Mutating a helical minibinder against shikimate kinase

The starting design is a 64-residue minibinder whose three helices all rest against a bacterial shikimate kinase. The effects on binding and the structures described here come from computation, not from experiments at the bench.

Target sequence: MLVVLVGMMGAGKTTVGREYAKRHQMRFVDCDHEIEARTGVKVPTIFEIEGEAGFRRRESQLLDELTHETGLVLATGGGVVLDPANRAVLAARGIVVYLNVPTQVLWERTRNDRNRPLLQVSNPRERIESLYRERDPLYREVADIIVDGGRGNPGGMVRQVEKAIQNFHKKTCEH

Starting binder sequence: NEEYVLSEEQEYLLIEAVFEFAEKKKNGEDVSEIAEFIEDMRDYFLADEDMKAMYEAYRKILEA

The predicted pose of the binder on its target:
């Protein structure tokens, strides 16, 4: 079984994915962390050296490679769905789960750094809402399952994801 | 400078803003609002070596 998590930053893809993989004795990979591990540098430095296009090429190549595996839970970057070729890969391979978290919750997770709040001269919430408006239709396009998250930590979504995947298997096994 | 240390979620938001900037610039779209956001966050970029490198690359694109 291949499980692929899509959704906005702060939706809990890594936390949920790692816990789901642990409970179901599957391997877990986060795409952005894997790119950093393979290159030996952080995403901002990849951008500095190779630009946006270089990172997107690495993202697409990794996605294509990993989506041929089984026994894997894959957490994807929030922008993976921007490339139509990646959407085609996601539509054709594995069980794609969209972790849909309300923008209010995403903003609260972003601004709620107890020690270092963001400056008030800009509107980080507006950036989150803008990104969501652009990307939500794309996540829905590729998703086999949509899990609607609420308040609480991302780990609470693991049981929702388990139930949704079980129900998905029941539907595809109509016999 | 500890005042400008970001959480993982805050750092990701800034990284996404720069990627969005680069995409819009490439497509010939207006970048003034996203660039304003990035410039408002300049000190957060400069407080970390990787984020600083990203900011310098963004500046080269902005000024091109």
């Amino acid at each position: 079984m291949l499980v692929v998590l899509v959704g906005m930053m702060g939706a809990g893809k890594t936390t949920v994915g790692r816990e789901y993989a642990k409970r179901h004795q599957m391997r877990f990979v986060d795409c952005d962390h894997e790119i950093e591990a393979r290159t030996g540098v952080k995403v901002p430095t990849i951008f500095e050296i190779e630009g946006e296009a270089g990172f997107r090429r690495r993202e697409s190549q990794l996605l294509d490679e990993l989506t041929h595996e089984t026994g894997l839970v894959l957490a994807t970057g929030g922008g993976v769905v921007l490339d139509p070729a990646n959407r085609a890969v996601l539509a054709a391979r594995g069980i794609v789960v969209y972790l849909n978290v309300p923008t209010q919750v995403l903003w609260e997770r972003t601004r709620n750094d107890r020690n270092r709040p963001l400056l008030q001269v800009s509107n980080p919430r507006e950036r989150i809402e803008s990104l969501y408006r652009e990307r939500d239709p794309l996540y829905r396009e590729v998703a086999d399952i949509i899990v609607d998250g609420g308040r609480g930590n991302p780990g609470g979504m693991v049981r929702q994801v388990e139930k949704a995947i079980q129900n998905f298997h029941k539907k595809t096994c109509e016999h | 400078n500890e005042e400008y240390v970001l959480s993982e979620e805050q750092e990701y938001l800034l990284i996404e803003a720069v990627f969005e900037f680069a995409e819009k610039k490439k497509n010939g779209e207006d970048v003034s609002e996203i660039a304003e956001f990035i410039e408002d966050m300049r000190d957060y970029f400069l407080a970390d070596e990787d984020m600083k490198a990203m900011y310098e690359a963004y500046r080269k694109i902005l000024e091109a």

The binder's first helix spans the site. Its Gln10 hydrogen-bonds to the backbone of target Thr110, its Phe19 lies among target Val43, Phe47, Glu52 and Phe55, and its Glu16, Glu20 and Lys26 form salt bridges with target Arg135, Arg127 and Glu52, respectively. The second helix meets the target between Leu118 and Arg127, while the third covers target Pro44, Phe47 and Glu48. Each variant mutates the running best, initially this design, and is compared with it.

The p.Glu8Tyr + p.Phe19Trp variant should bind the target far less tightly than the running best. Both sites are in the first helix, where Glu8 only grazes target His33 and Phe19 sits in a largely hydrophobic pocket. The variant cannot be placed reliably on the target. The larger tryptophan ring may overfill the pocket, although the tyrosine could also contribute.

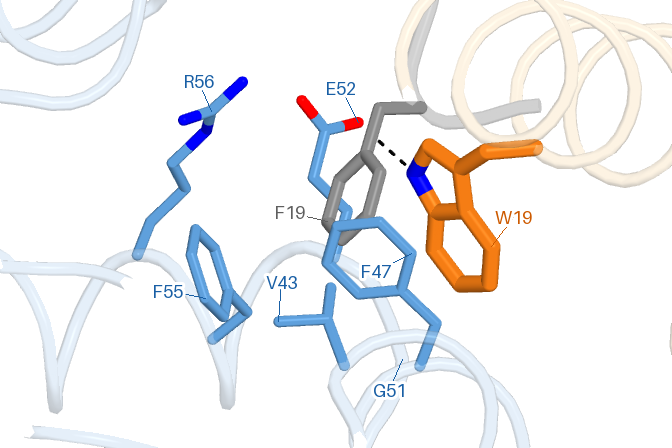
The p.Phe19Trp site among target Val43, Phe47, Glu52 and Phe55, with the old side chain gray, the new one orange and target residues blue. These views use one predicted model apiece and draw its polar contacts as dashes; only those that persist from model to model count as bonds in the text.

The p.Ala57Val variant's engagement with the target likely fades sharply. Ala57, in the third helix, lies against target Phe47 and Glu48, and with valine no dependable complex emerges. The space probably accommodates a methyl group but little more.

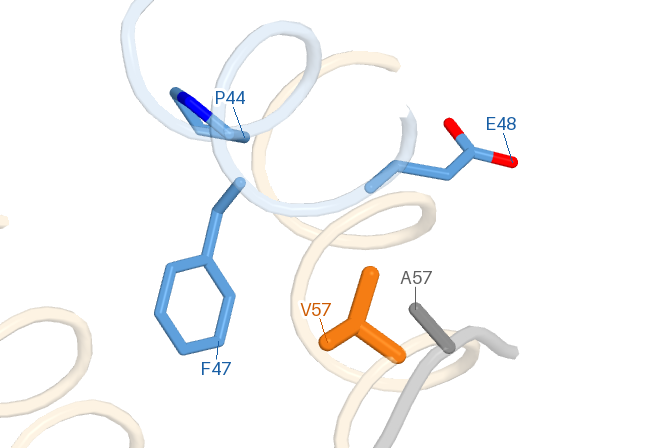
The p.Ala57Val site beside target Pro44, Phe47 and Glu48.

Binding, given p.Ser7Ala + p.Met54Asn, is predicted to drop steeply. Ser7, in the loop before the first helix, touches target Asp113, and Met54, in the third helix, covers target Pro44 and Phe47. The variant's position on the target is uncertain. A short polar amide is a poor substitute for methionine on a nonpolar surface, but losing the serine hydroxyl may matter too.

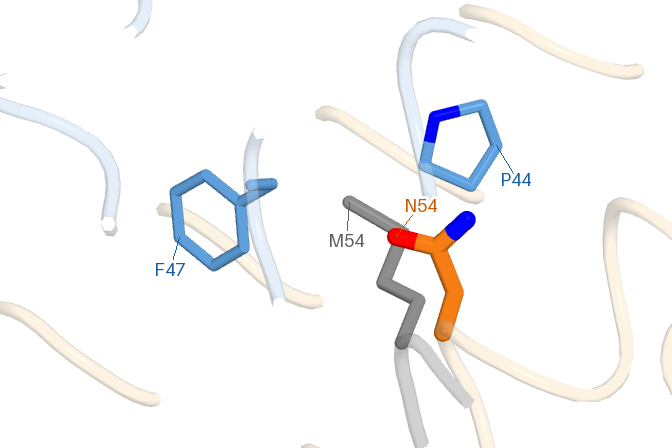
The p.Met54Asn site beside target Pro44 and Phe47.

Relative to the running best, p.Asp40Gln + p.Met51Leu seems to leave predicted complex formation about the same. Position 40, in the second helix, shifts its contact from target Val121 to Ser122. In the third helix, Leu51 meets target Pro44 as methionine does, suggesting that either hydrophobic side chain serves. Neither mutation is kept.

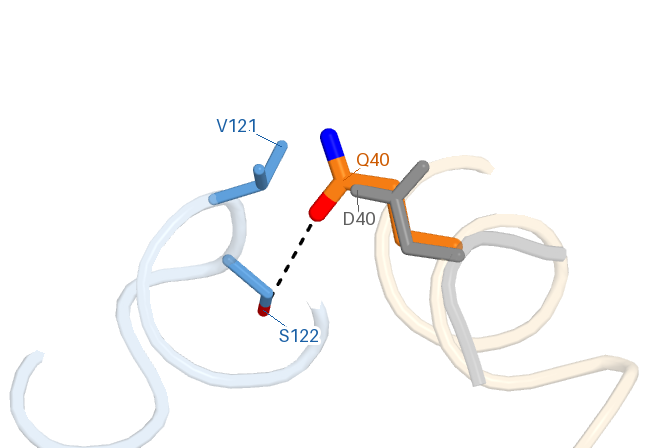
The p.Asp40Gln site near target Val121 and Ser122.

The p.Val5His + p.Gln10Met variant should bind less tightly than the running best. Neither residue at loop position 5 holds a lasting contact. Met10 touches target Thr110 and Leu119 but cannot supply glutamine's hydrogen bond to the Thr110 backbone, a plausible cause of the decline. Elsewhere, binder Glu16 gains a salt bridge with target Arg56, while binder Asp50 loses its hydrogen bond to target Thr45.

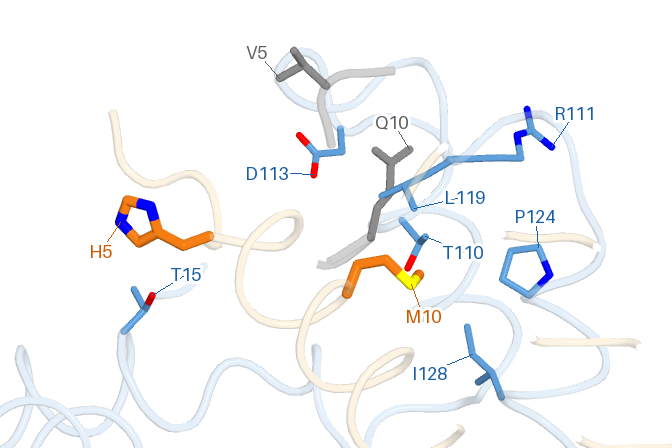
The p.Val5His and p.Gln10Met sites with target Thr15, Thr110, Asp113 and Leu119.

The p.Glu9Asp + p.Asp50Asn variant's engagement with the target likely remains steady. Glu9, in the first helix, brushes target Arg109 and Thr110, whereas Asp9 sits near the like charge of target Asp113. In the third helix, Asn50 retains aspartate's contacts with target Lys42 and Pro44 and its hydrogen bond to Thr45, so a charge appears unnecessary there. The running best is unchanged.

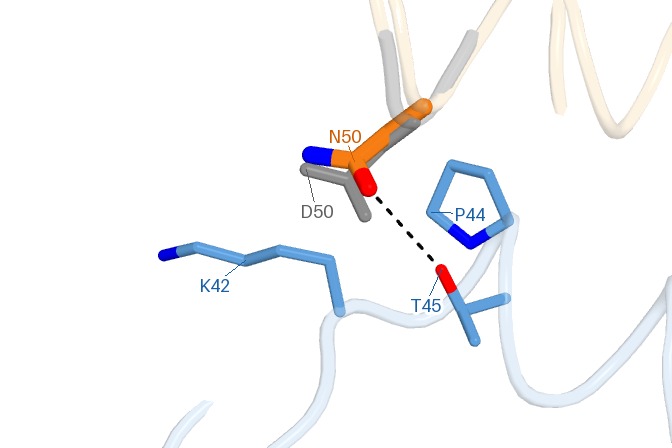
The p.Asp50Asn site with target Lys42, Pro44 and Thr45.

Binding, given p.Ala57Arg, is predicted to fall greatly. Arginine keeps alanine's contacts with target Phe47 and Glu48 and even adds a hydrogen bond to the Glu48 backbone, so the contacts alone do not explain the loss. Together with the valine result, it suggests that the third helix needs a small residue here to sit close.

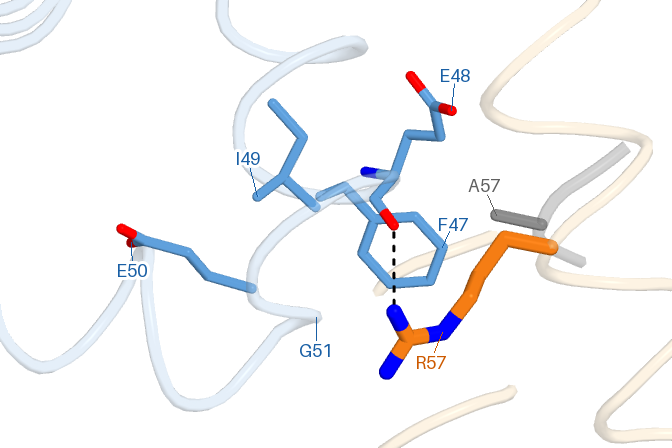
The p.Ala57Arg site beside target Phe47 and Glu48.

Relative to the running best, p.Val5Met + p.Lys24Phe seems to disfavor complex formation in the prediction. Neither original residue has a persistent partner in this comparison. Met5 gains a backbone hydrogen bond to target Arg116, and Phe24, in the first helix, just reaches target Glu134. Replacing a positive charge with a nonpolar ring near that carboxylate may be the cost, though the mutations are not separated.

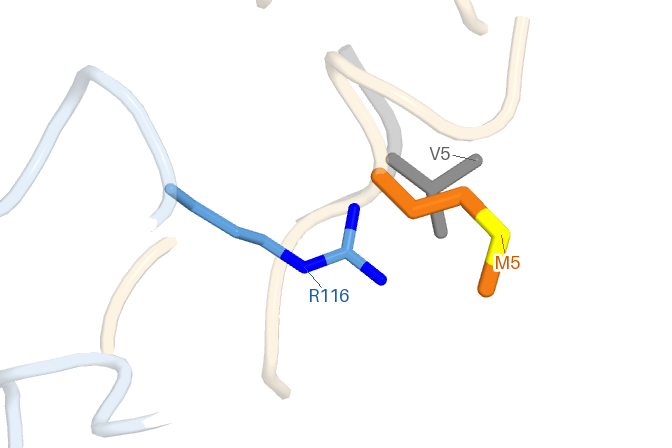
The p.Val5Met site near target Arg116.

The p.Val18Ala + p.Glu23Tyr variant should bind more tightly than the running best. Both sites are in the first helix. Ala18 still touches target Phe47, although binder Ile61 no longer does. Glu23 only skims target Glu52 and Leu82, whereas Tyr23 rests against Glu52. Exchanging a negative charge for a broad neutral ring beside an acidic residue plausibly helps, and the smaller alanine may also contribute. Both mutations are carried forward.

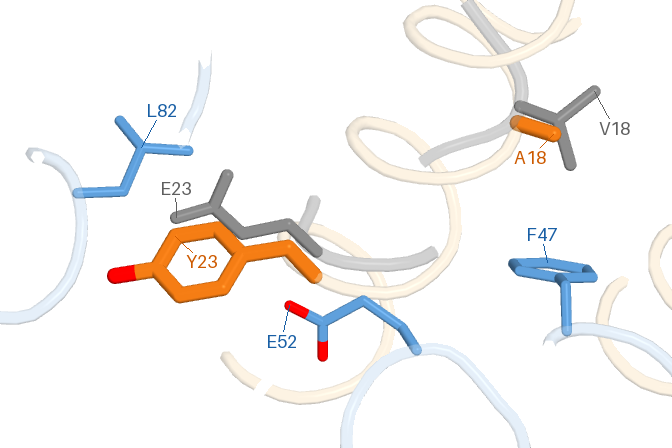
The p.Val18Ala and p.Glu23Tyr sites with target Phe47, Glu52 and Leu82.

The p.Val5Asp + p.Ala53Asn variant's engagement with the target likely holds level. The backbone at position 5, here bonded to target Arg116 in the running best, hydrogen-bonds to target Thr15 instead, and binder Tyr4 gains contacts with target Gly12, Thr15 and Arg109. Asn53, in the third helix, touches target Glu48 as alanine does. The loop seems able to rearrange without net benefit, and neither mutation is kept.

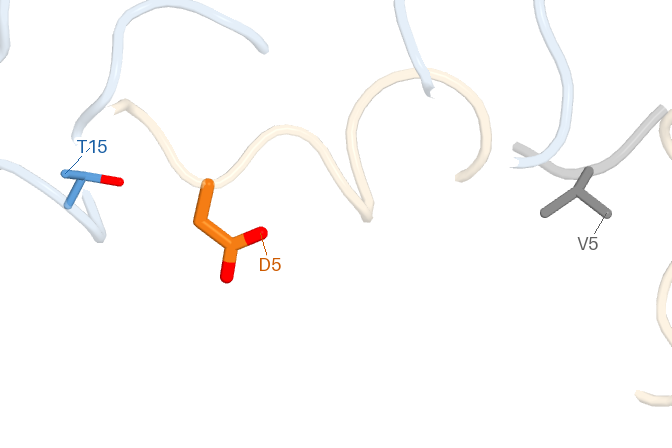
The p.Val5Asp site near target Thr15, with the old binder laid onto the new pose.

Binding, given p.Glu20Asp, is predicted to rise. This first-helix residue keeps its salt bridge with target Arg127 and remains near the like charge of target Glu134, but it now also contacts target Leu131. The shorter side chain apparently fits more snugly while delivering the same charge. Asp20 joins the running best.

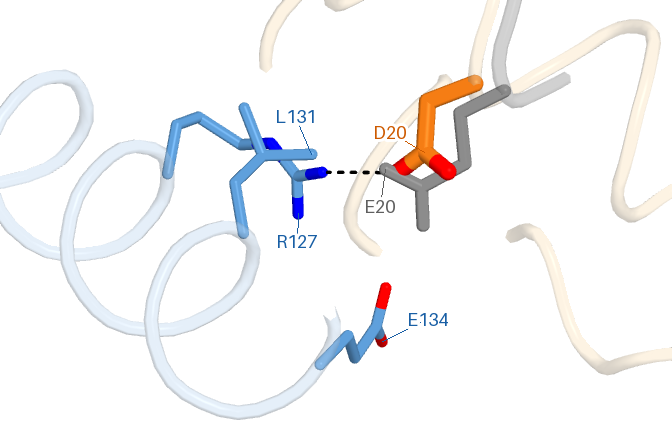
The p.Glu20Asp site with target Arg127, Leu131 and Glu134.

Relative to the running best, p.Gln10Glu + p.Ala53Lys is expected to disfavor complex formation. Glu10 gains a salt bridge with target Arg116 and still touches Leu118, but loses the hydrogen bond to the Thr110 backbone. Lys53 simply retains the contact with target Glu48, while binder Leu13 and Asp20 part from target Pro124 and Leu131, respectively. Like methionine, glutamate lacks a side-chain hydrogen-bond donor, which points to glutamine's amide as useful, although neither substitution is tested alone.

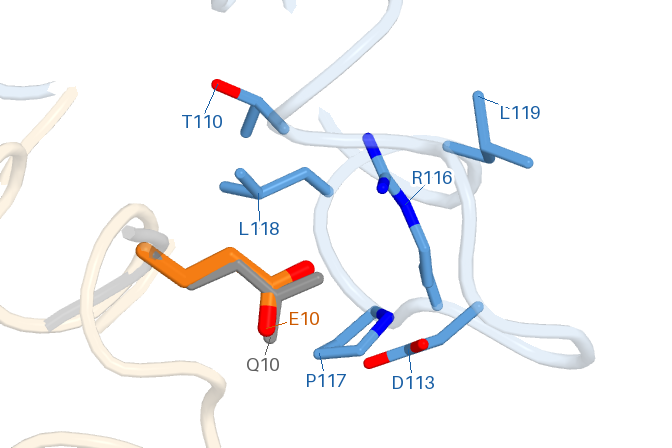
The p.Gln10Glu site with target Thr110, Arg116 and Leu118.

The p.Ser7Phe variant should bind far less tightly than the running best. No trustworthy arrangement of the complex is found. Ser7 has no stable target contact in this comparison, so a lost contact is not an evident explanation. The bulky ring may crowd the target, or the serine hydroxyl may help shape the start of the first helix.

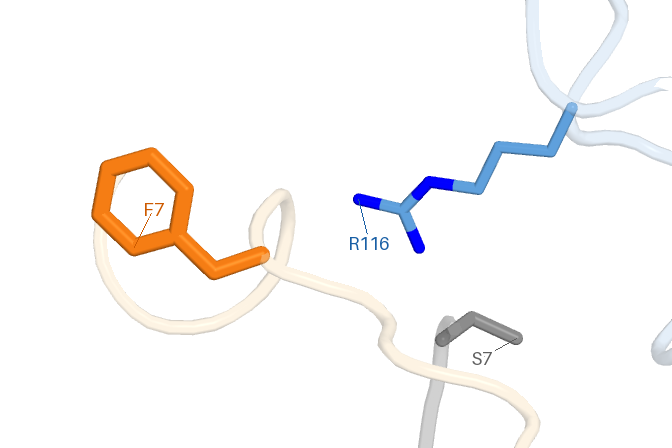
The p.Ser7Phe site near target Arg116, with the variant laid onto the earlier design's pose.

The p.Val5Ala + p.Ala17Thr variant's engagement with the target likely intensifies. Neither original residue makes a consistent contact here. Ala5 forms a backbone hydrogen bond to target Asn115, and Thr17, in the first helix, is large enough to reach target Arg127. In the second helix, Asp40 gains contact with target Val121, and Tyr44 moves from target Leu118 to Pro117. Either mutation could account for the gain, and both are carried forward.

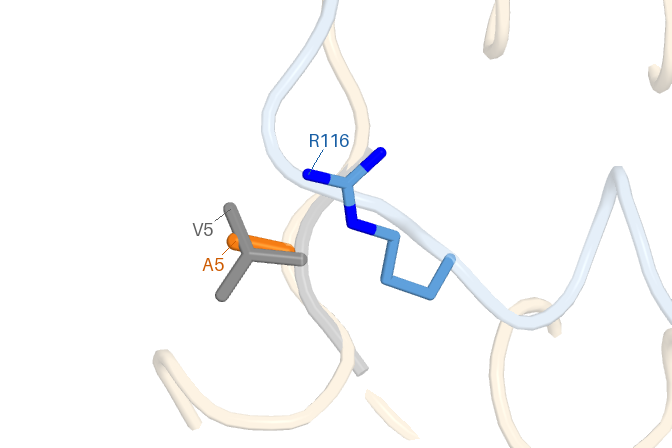
The p.Val5Ala site near target Arg116.

Binding, given p.Tyr23His + p.Met54Leu, is predicted to drop sharply. His23 replaces tyrosine's packing against target Glu52 with a hydrogen bond, and Leu54 still touches target Pro44 and Phe47. Nearby, however, binder Asp50 loses its hydrogen bond to target Thr45, and binder Met51 leaves Pro44. Branched leucine may seat the third helix less well than flexible methionine, although the smaller ring at position 23 could share responsibility.

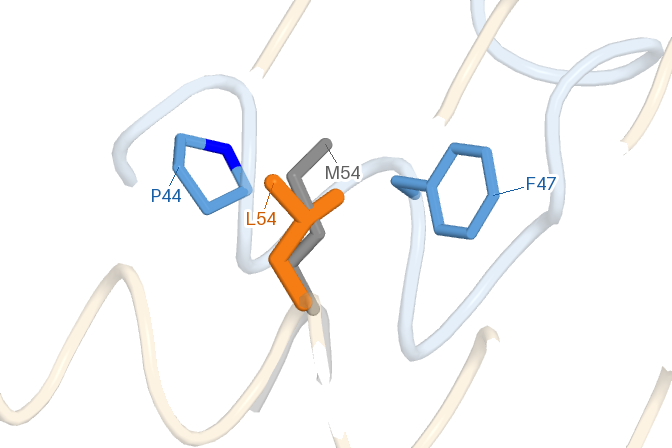
The p.Met54Leu site beside target Pro44 and Phe47.

Relative to the running best, p.Phe19Lys + p.Tyr23Asn is expected to disfavor complex formation strongly. The variant yields no reliable binding geometry. It removes both the ring among target Val43, Phe47 and Phe55 and the ring against target Glu52. Putting a charge into a largely hydrophobic pocket is probably costly, though the two effects cannot be separated.

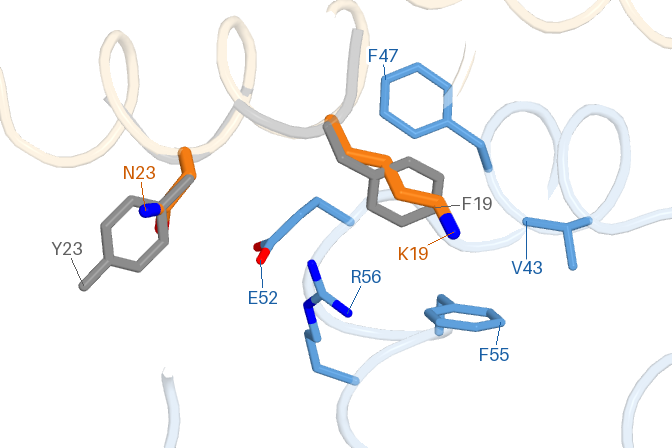
The p.Phe19Lys and p.Tyr23Asn sites with target Val43, Phe47, Glu52 and Phe55, the variant laid onto the earlier design's pose.

The p.Thr17Ala + p.Ala18Val variant should bind less tightly than the running best. Both mutations restore starting residues. Ala17 scarcely reaches target Arg127, which threonine contacts, while Val18 meets target Phe47 more fully than alanine and binder Ile61 regains that ring. More contact with Phe47 thus brings no overall gain, and at least one of Thr17 and Ala18 appears to be useful.

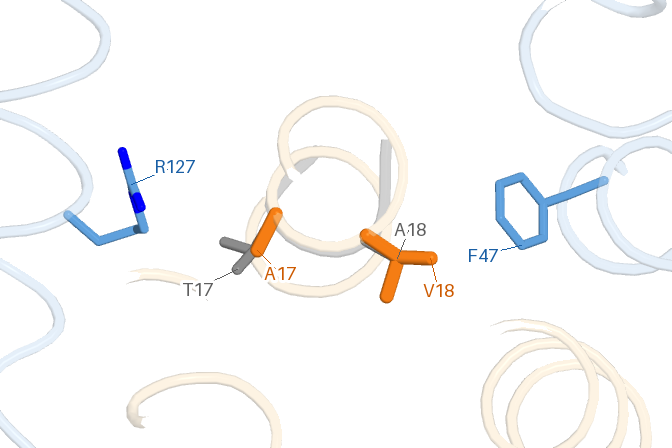
The p.Thr17Ala and p.Ala18Val sites with target Arg127 and Phe47.

The p.Glu16Lys variant's engagement with the target likely fades dramatically. Glu16 lies against target Met9 and forms a salt bridge with target Arg135, and with lysine the complex cannot be modelled with confidence. Reversing the charge presumably turns that attraction into repulsion in the middle of the first helix.

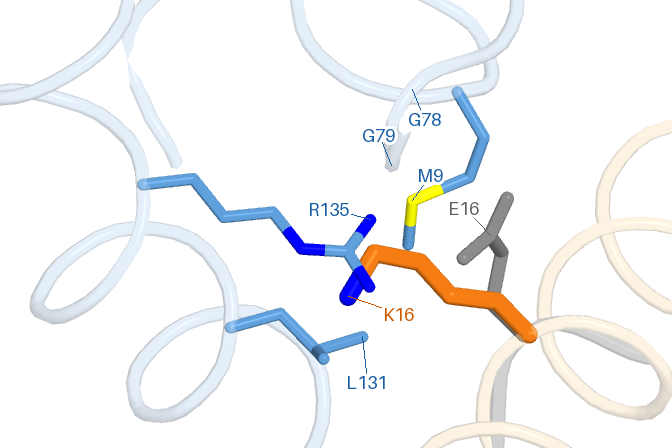
The p.Glu16Lys site with target Met9, Leu131 and Arg135, the variant laid onto the earlier design's pose.

Binding, given p.Lys26Leu, is predicted to stay level. Lys26 forms a salt bridge with target Glu52, whereas leucine finds no regular partner. This ion pair seems to contribute little, perhaps because water competes for it. The running best retains lysine.

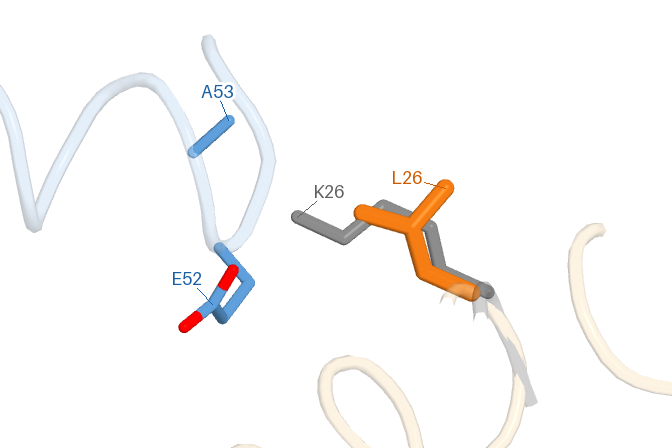
The p.Lys26Leu site near target Glu52 and Ala53.

The best design overall carries p.Val5Ala + p.Ala17Thr + p.Val18Ala + p.Glu20Asp + p.Glu23Tyr. It is predicted to bind far better than the starting design, with a confidently modelled interface.

Final binder sequence: NEEYALSEEQEYLLIETAFDFAYKKKNGEDVSEIAEFIEDMRDYFLADEDMKAMYEAYRKILEA

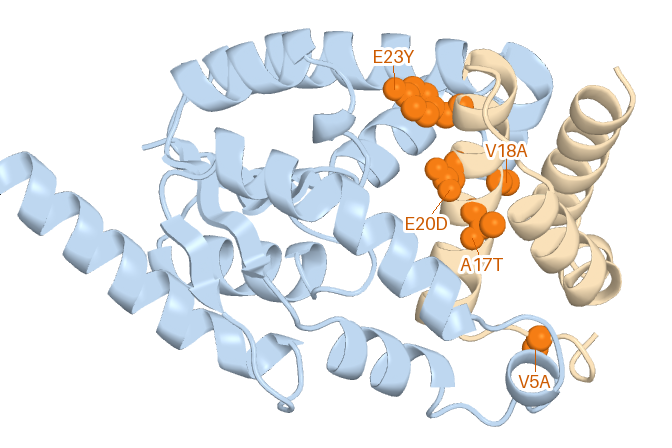
The final complex, with the target pale blue, the binder pale orange and the side chains that differ from the start as orange spheres.

The predictions favor a binder that offers acidic side chains to the target's arginines: Glu16 for Arg135 and the short Asp20 for Arg127. They favor a close fit around target Pro44 and Phe47, supplied by binder Phe19, Met54 and a small Ala57. They also favor an amide at binder position 10 for the target's Thr110 backbone, a neutral aromatic Tyr23 against target Glu52, and the small residues Ala5, Ser7, Thr17 and Ala18. The evidence is most direct for positions 7, 16, 20 and 57, which are mutated singly, while the other preferences rest on paired mutations.

Binder positions 26, 40, 50 and 51 appear tolerant of the substitutions tried. The predictions argue against bulk at positions 7 and 57, a positive charge at 16, and probably a larger ring or a charge at 19. At this site, an added hydrogen bond or salt bridge does not by itself improve predicted binding, and the side chain that makes it must also fit.